Binder design against a Pseudomonas DUF7693 domain-containing protein

Target sequence: MTNDRFLTAREVYQLLKDIALGVQLLRKAGQRGWSGEGSGAVALDVEGWRLVLYNELGHLDHCSECTSPEGRRGDHERWARFGTDPTQLLSQWERGQLERLLQAL

Starting binder, an 85-residue minibinder: GEEEEEEEEISEAEFEEAKARWAAVFETMQDLPPEEVRRFFREYIRSVARRRGLADGEWSDDTYARFEAFFEELLRARDERRRAA

Co-folded model of the target and the binder:
Amino acid sequence: MTNDRFLTAREVYQLLKDIALGVQLLRKAGQRGWSGEGSGAVALDVEGWRLVLYNELGHLDHCSECTSPEGRRGDHERWARFGTDPTQLLSQWERGQLERLLQAL
Amino acid sequence: GEEEEEEEEISEAEFEEAKARWAAVFETMQDLPPEEVRRFFREYIRSVARRRGLADGEWSDDTYARFEAFFEELLRARDERRRAA
Repeated sequence: MTNDRFLTAREVYQLLKDIALGVQLLRKAGQRGWSGEGSGAVALDVEGWRLVLYNELGHLDHCSECTSPEGRRGDHERWARFGTDPTQLLSQWERGQLERLLQAL
Repeated sequence: GEEEEEEEEISEAEFEEAKARWAAVFETMQDLPPEEVRRFFREYIRSVARRRGLADGEWSDDTYARFEAFFEELLRARDERRRAA
């Protein structure tokens, strides 16, 4: 089956920018938080988006996967085939802002 | 007809909320060059338009002008604070 429901790295990058700029609100979706639990994947909800970000010793390492409200999906392995990761597109300020928001969850 | 009852793209309350949210984010950008802050502001107001479902994700020229006037006031106020410090 052709996967016409693919969510591109650029589309996820736009979501991350909107979070950083305060356009959309980030909420914890699972029990695991960003702080105090070591490295690992953290599940998040963003107004109907499901977003899983990988915490590497406190730093935003990569986006593990993302599902849009309409059910379009992307993941780290598929984005890597195009030589991209949504988090690699972030500016220094955007990345810092996201890390601050994640730490405050 | 009655077509133009909805020409208001953004209510007064929604406009005030958008301004307040940006003002809070703007306070985290104290070390950024003004050109970069302006680029982020423009991205912000475009993203707000997209979330409201506006055609092509764009405000009218009038609404853009209202947001730009607000932004220029924020920059001017910051500049005045810095000169007074």

The site on the target combined helical residues, including Lys17, Asp18, Leu21, Trp93 and Glu94, with loop residues Gly22, Val23, Gln24 and Glu47. The binder met it with its first two helices and the loop between them. All structures and binding effects described here were computed, and none is an experimental finding. Each design was built on the current lead, initially the starting binder.

Design 1. Arg21→Trp/Arg51→Phe yielded a binder predicted to grip the target far less firmly than the current lead. Arg21, in helix 1, had hydrogen-bonded to the backbone of target Gly22. Arg51, in helix 2, had rested against target Val23 and Gln24 and formed a salt bridge with Glu47. No reliable pose emerged. Aromatic rings may suit this polar edge poorly, though the two effects could not be separated.

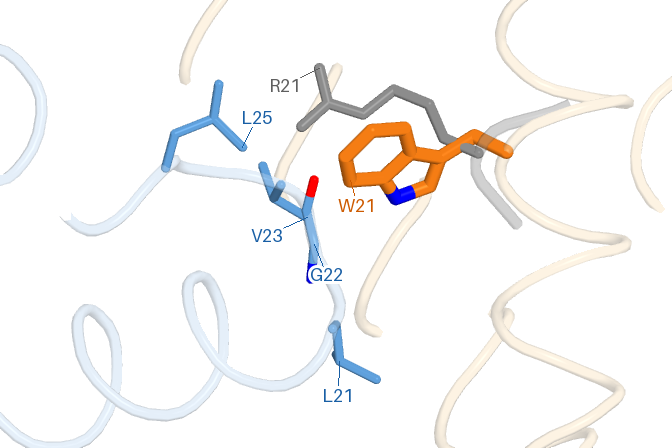
Arg21→Trp overlaid on the earlier pose near target Leu21, Gly22, Val23 and Leu25, with the old side chain gray, the new one orange and target residues blue. Dashes in these pictures mark polar contacts in a single prediction; the description keeps to bonds found in a majority of the models.

Design 2. Given Ser47→Ala in helix 2, the variant was expected to roughly equal the current lead in binding. Alanine kept serine's contact with target Val23 but lost its hydrogen bond to Asp18, suggesting that this bond added little. The change was not kept.

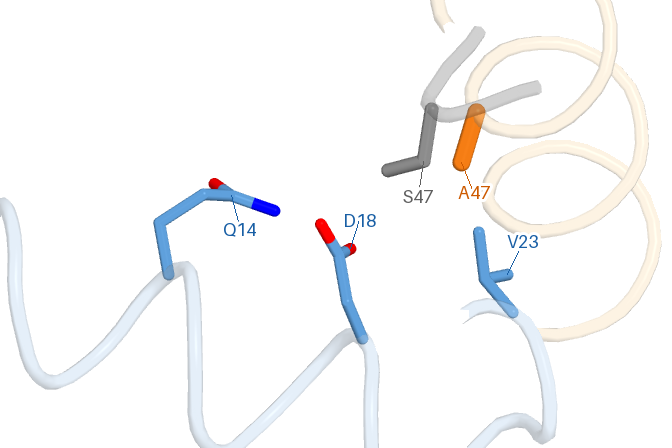
Ser47→Ala beside target Gln14, Asp18 and Val23.

Design 3. With Arg21→Asp/Arg51→Glu, the current lead was predicted to remain the better binder by far. The variant could not be placed with confidence. Both charges were reversed, and an acid replacing the salt-bridge partner of target Glu47 plausibly brought repulsion, although Asp21 may also have contributed.

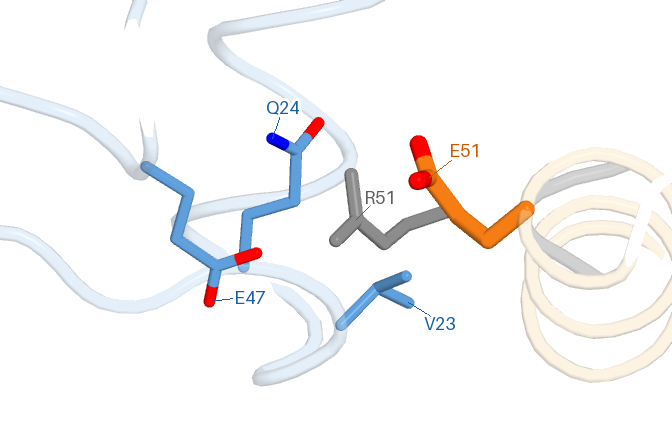
Arg51→Glu overlaid on the earlier pose, with target Val23, Gln24 and Glu47.

Design 4. After Met29→Leu, the binder showed a large loss in predicted affinity relative to the current lead. Met29, in the connecting loop, had lain against target Trp93, and the variant had no dependable pose. Leucine is similarly hydrophobic but branched, so shape may have mattered.

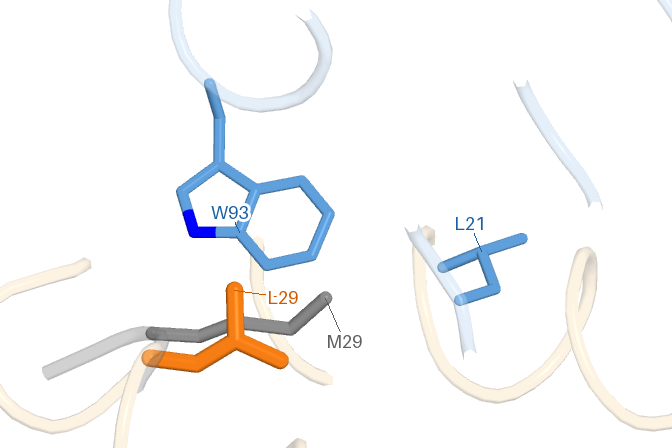
Met29→Leu near target Leu21 and Trp93.

Design 5. Modelled binding after Leu32→Tyr/Arg50→Lys moved sharply downward from the current lead. Tyr32 still touched target Trp93 from the loop, while Lys50 in helix 2 lost arginine's faint contact with Gln14 and Asp18. Binder Arg21 traded target Gly22 for the Val23 backbone and Glu47, Thr28 traded its backbone hydrogen bond with Trp93 for a bond to Gln97, and Phe40 left Glu94. The larger ring may have shifted the binder, but neither change was tested alone.

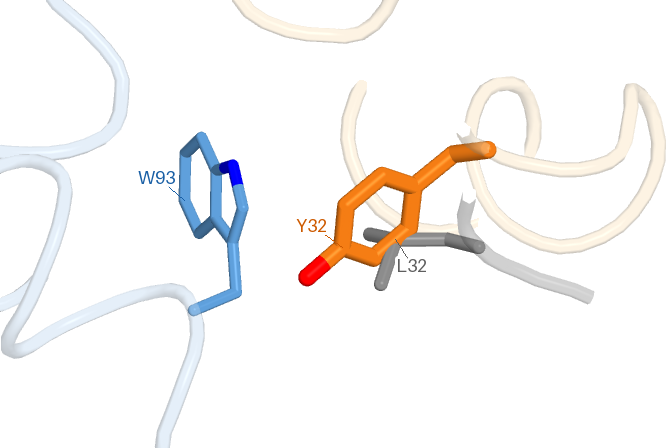
Leu32→Tyr beside target Trp93.

Design 6. Met29→Tyr gave a binder predicted to hold the target much less firmly than the current lead. No credible pose was found. A rigid ring probably could not settle against target Trp93 as the flexible methionine had.

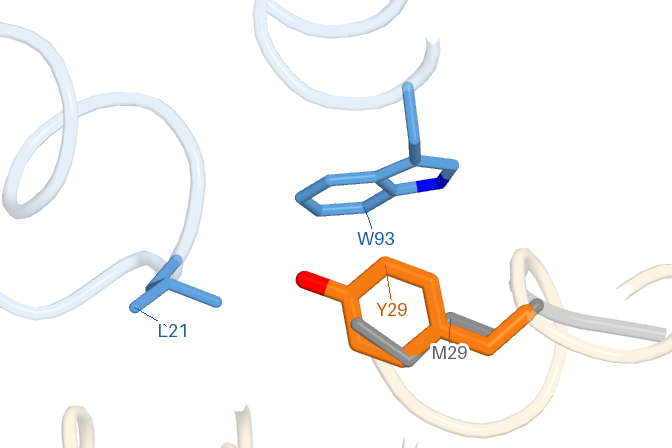
Met29→Tyr overlaid on the earlier pose, with target Leu21 and Trp93.

Design 7. Given Arg21→Tyr, the variant was expected to fall far short of the current lead in binding. Its placement was uncertain, as in designs 1 and 3, but here replacing Arg21 alone was enough. Arginine's long, hydrogen-donating side chain may suit the backbone around target Gly22 better than a ring or short acid.

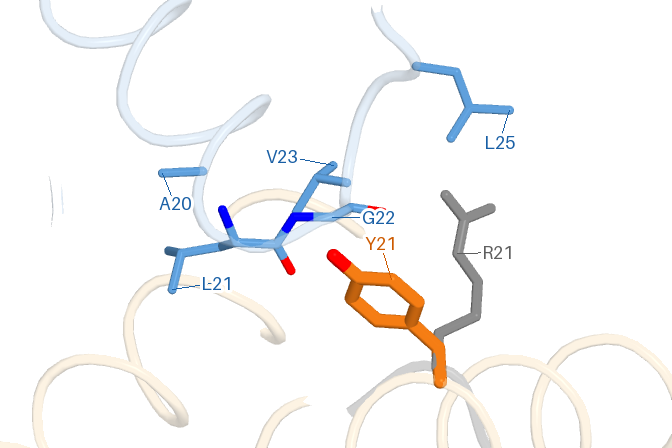
Arg21→Tyr overlaid on the earlier pose, with target Ala20, Leu21, Gly22, Val23 and Leu25.

Design 8. With Phe40→Glu, the current lead stayed far ahead in predicted binding. Phe40, in helix 2, had spanned target Leu21, Trp93 and Glu94, and the variant lacked a trustworthy pose. Glutamate likely gave up hydrophobic packing while bringing negative charge close to Glu94.

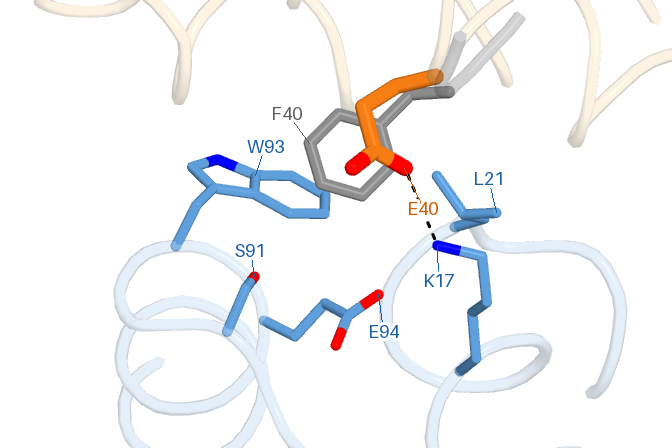
Phe40→Glu among target Lys17, Leu21, Ser91, Trp93 and Glu94.

Design 9. After Arg51→Lys, the binder showed a gain in predicted affinity over the current lead. Lysine kept the packing against target Val23 and Gln24 and the salt bridge with Glu47, and added a hydrogen bond to the Val23 backbone. Its compact charged tip apparently served both partners at once. This design became the current lead.

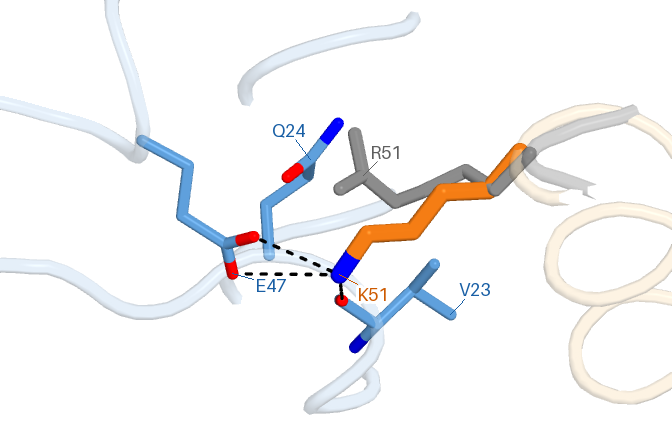
Arg51→Lys with target Val23, Gln24 and Glu47.

Design 10. Computed binding after Phe40→Leu/Glu43→Pro fell well below that of the current lead. Leu40 reached target Leu21 and Trp93 but no longer Glu94. Glu43 had paired with target Lys17 while lying near the like-charged Glu94, whereas proline made no lasting contact. Binder Arg50 gained a salt bridge with target Asp18, but Lys51 lost its packing against Val23 and Gln24. Reduced coverage at position 40 or a proline distorting helix 2 could each have been responsible.

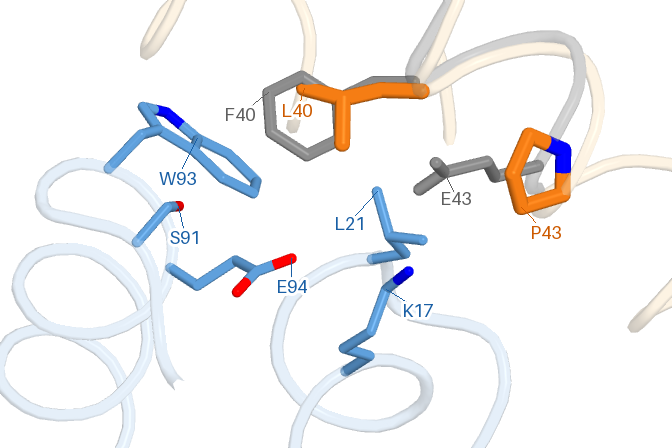
Phe40→Leu/Glu43→Pro with target Lys17, Leu21, Ser91, Trp93 and Glu94.

Design 11. Ser47→Ala, now alongside Lys51, yielded a binder predicted to grip about as firmly as the current lead. Alanine again kept target Val23 and lost the bond to Asp18. Binder Arg50 formed a salt bridge with Asp18, perhaps compensating, while Arg21 and Lys51 lost contact with target Leu25 and Gln24 respectively. Serine was retained.

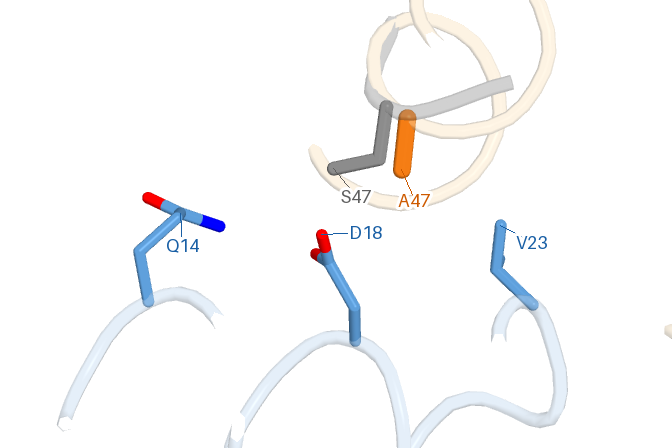
Ser47→Ala near target Gln14, Asp18 and Val23.

Design 12. Given Glu43→Ser/Val48→Leu, both in helix 2, the variant was expected to surpass the current lead in binding. Serine replaced the salt bridge to target Lys17 with a hydrogen bond and removed the negative charge near Glu94. Leucine, like valine, leaned on target Val23, and binder Arg21 lost contact with Leu25. Less repulsion, fuller packing or leucine's greater helix propensity might explain the gain, so neither change could be credited alone. Both were carried forward in the current lead.

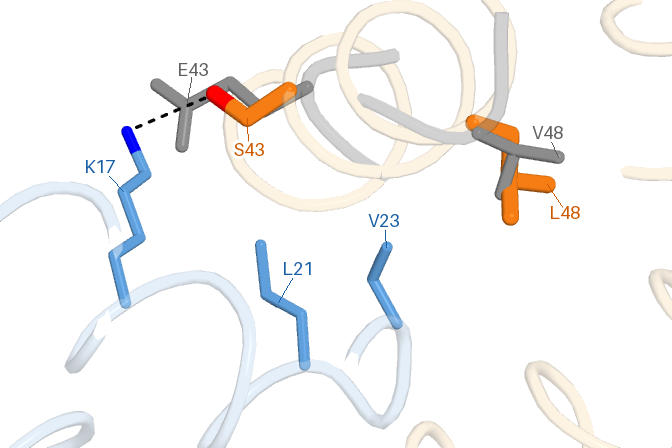
Glu43→Ser/Val48→Leu with target Lys17, Leu21 and Val23.

Design 13. With Leu48→Ala, the current lead was predicted to remain the better binder. Alanine only grazed target Val23, where leucine had packed against it. Since alanine also favors helices, the loss pointed to a need for hydrophobic reach.

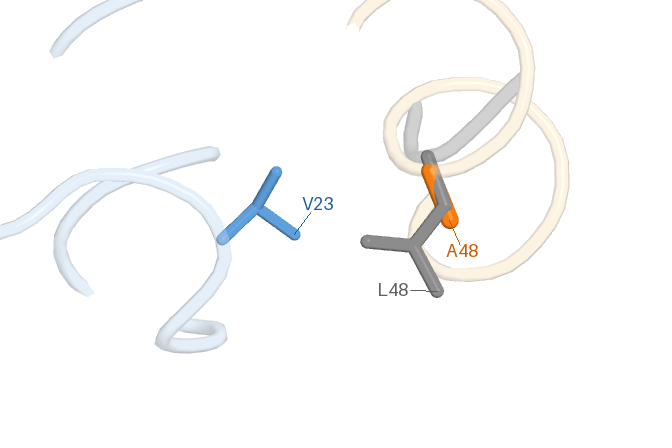
Leu48→Ala beside target Val23.

Design 14. After Met29→Ala/Ser47→Glu, predicted affinity showed a large loss against the current lead. Ala29 still touched target Trp93. The binder's new Glu47 kept contact with target Val23 but put a like charge beside Asp18, where serine had hydrogen-bonded. Binder Thr28 swapped a hydrogen bond to target Trp93 for one to Gln97, while Arg21 and Tyr44 picked up Leu25 and Gly22 respectively. Repulsion and thinner cover over Trp93 were both plausible causes.

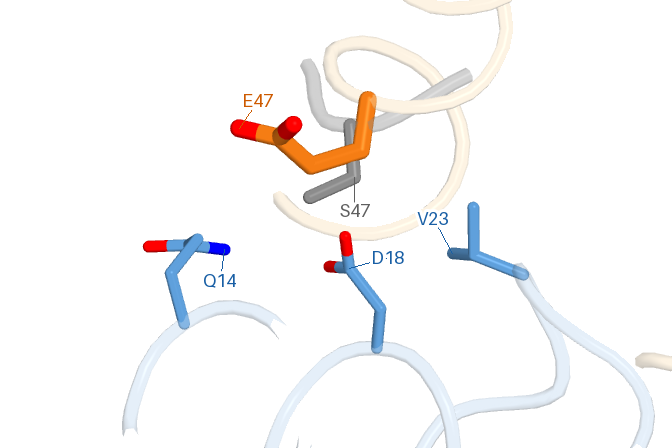
Ser47→Glu with target Gln14, Asp18 and Val23.

Design 15. Modelled binding after Met29→Phe dropped far below that of the current lead. Phenylalanine lay against target Trp93 just as methionine had, so the contacts did not explain the drop. Taken with the leucine and tyrosine results, it suggested that the loop preferred a flexible, unbranched side chain.

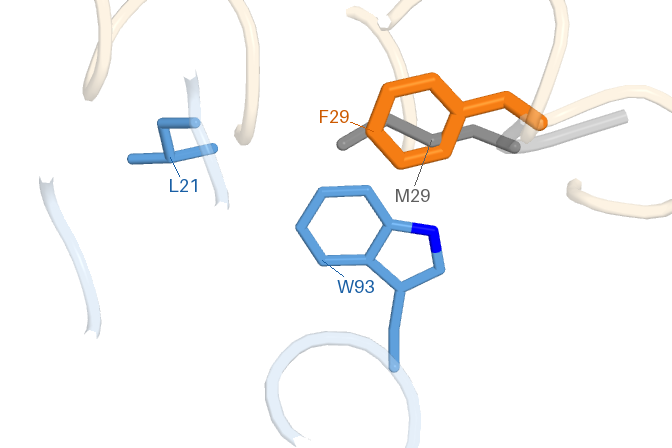
Met29→Phe near target Leu21 and Trp93.

Design 16. Phe40→Ile/Ser47→Ile yielded a binder predicted to grip far less firmly than the current lead. Ile40 kept target Trp93 but lost Leu21 and Glu94. Ile47 kept Val23 without the bond to Asp18. Because alanine had shed that bond at no clear cost, lost coverage at position 40 or extra bulk at 47 seemed likelier causes.

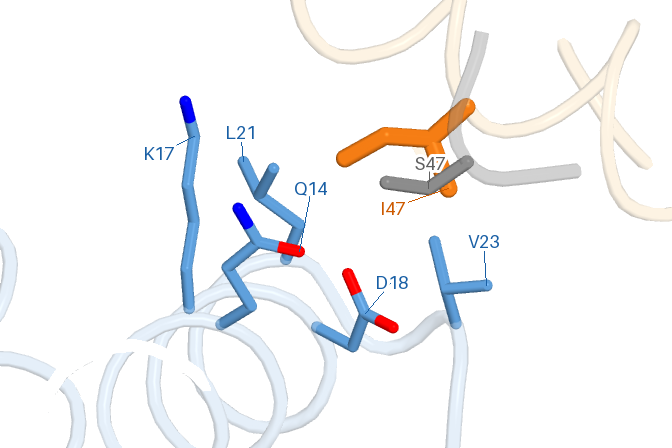
Ser47→Ile among target Gln14, Lys17, Asp18, Leu21 and Val23.

The best overall was design 12, carrying Glu43→Ser/Val48→Leu/Arg51→Lys. It had a confidently modelled interface and was predicted to bind far better than the starting binder.

Final sequence: GEEEEEEEEISEAEFEEAKARWAAVFETMQDLPPEEVRRFFRSYIRSLARKRGLADGEWSDDTYARFEAFFEELLRARDERRRAA

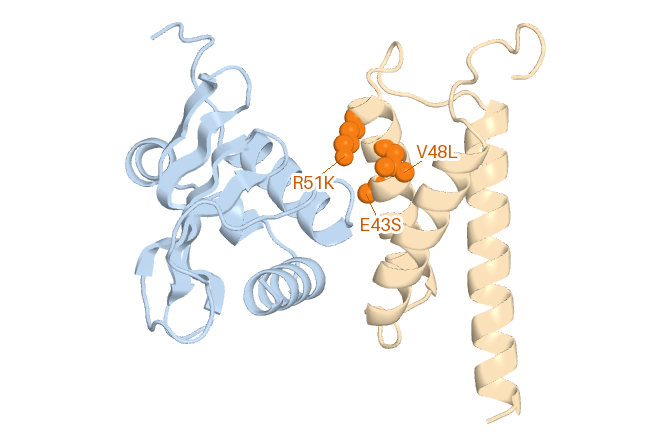
The final complex, with the target pale blue, the binder pale orange and the side chains that differ from the start as orange spheres.

The predictions favored a binder that covered two hydrophobic patches. Target Trp93 was enclosed by binder Val25, Thr28, Met29, Leu32 and Phe40, with Thr28 supplying hydrogen bonds. Methionine was preferred at 29 even over other hydrophobic residues, and phenylalanine at 40, where it also reached target Leu21 and Glu94. Target Val23 was covered by binder Tyr44, a small residue at 47 (serine or alanine) and a larger aliphatic one at 48, where leucine outdid alanine.

Around these patches, the predictions favored lysine at binder position 51, linking the target's Val23 backbone and Glu47. Neutral serine at 43, facing target Lys17, did well in combination with Leu48. Arg21 was best left in place, although it was not among the final interface contacts. The changes to avoid were replacing Met29 or Arg21 and putting an acid at 40. On the evidence of paired changes only, the predictions also disfavored acids at 47 or 51, proline at 43, smaller hydrophobic residues at 40 and added bulk at 32 or 47.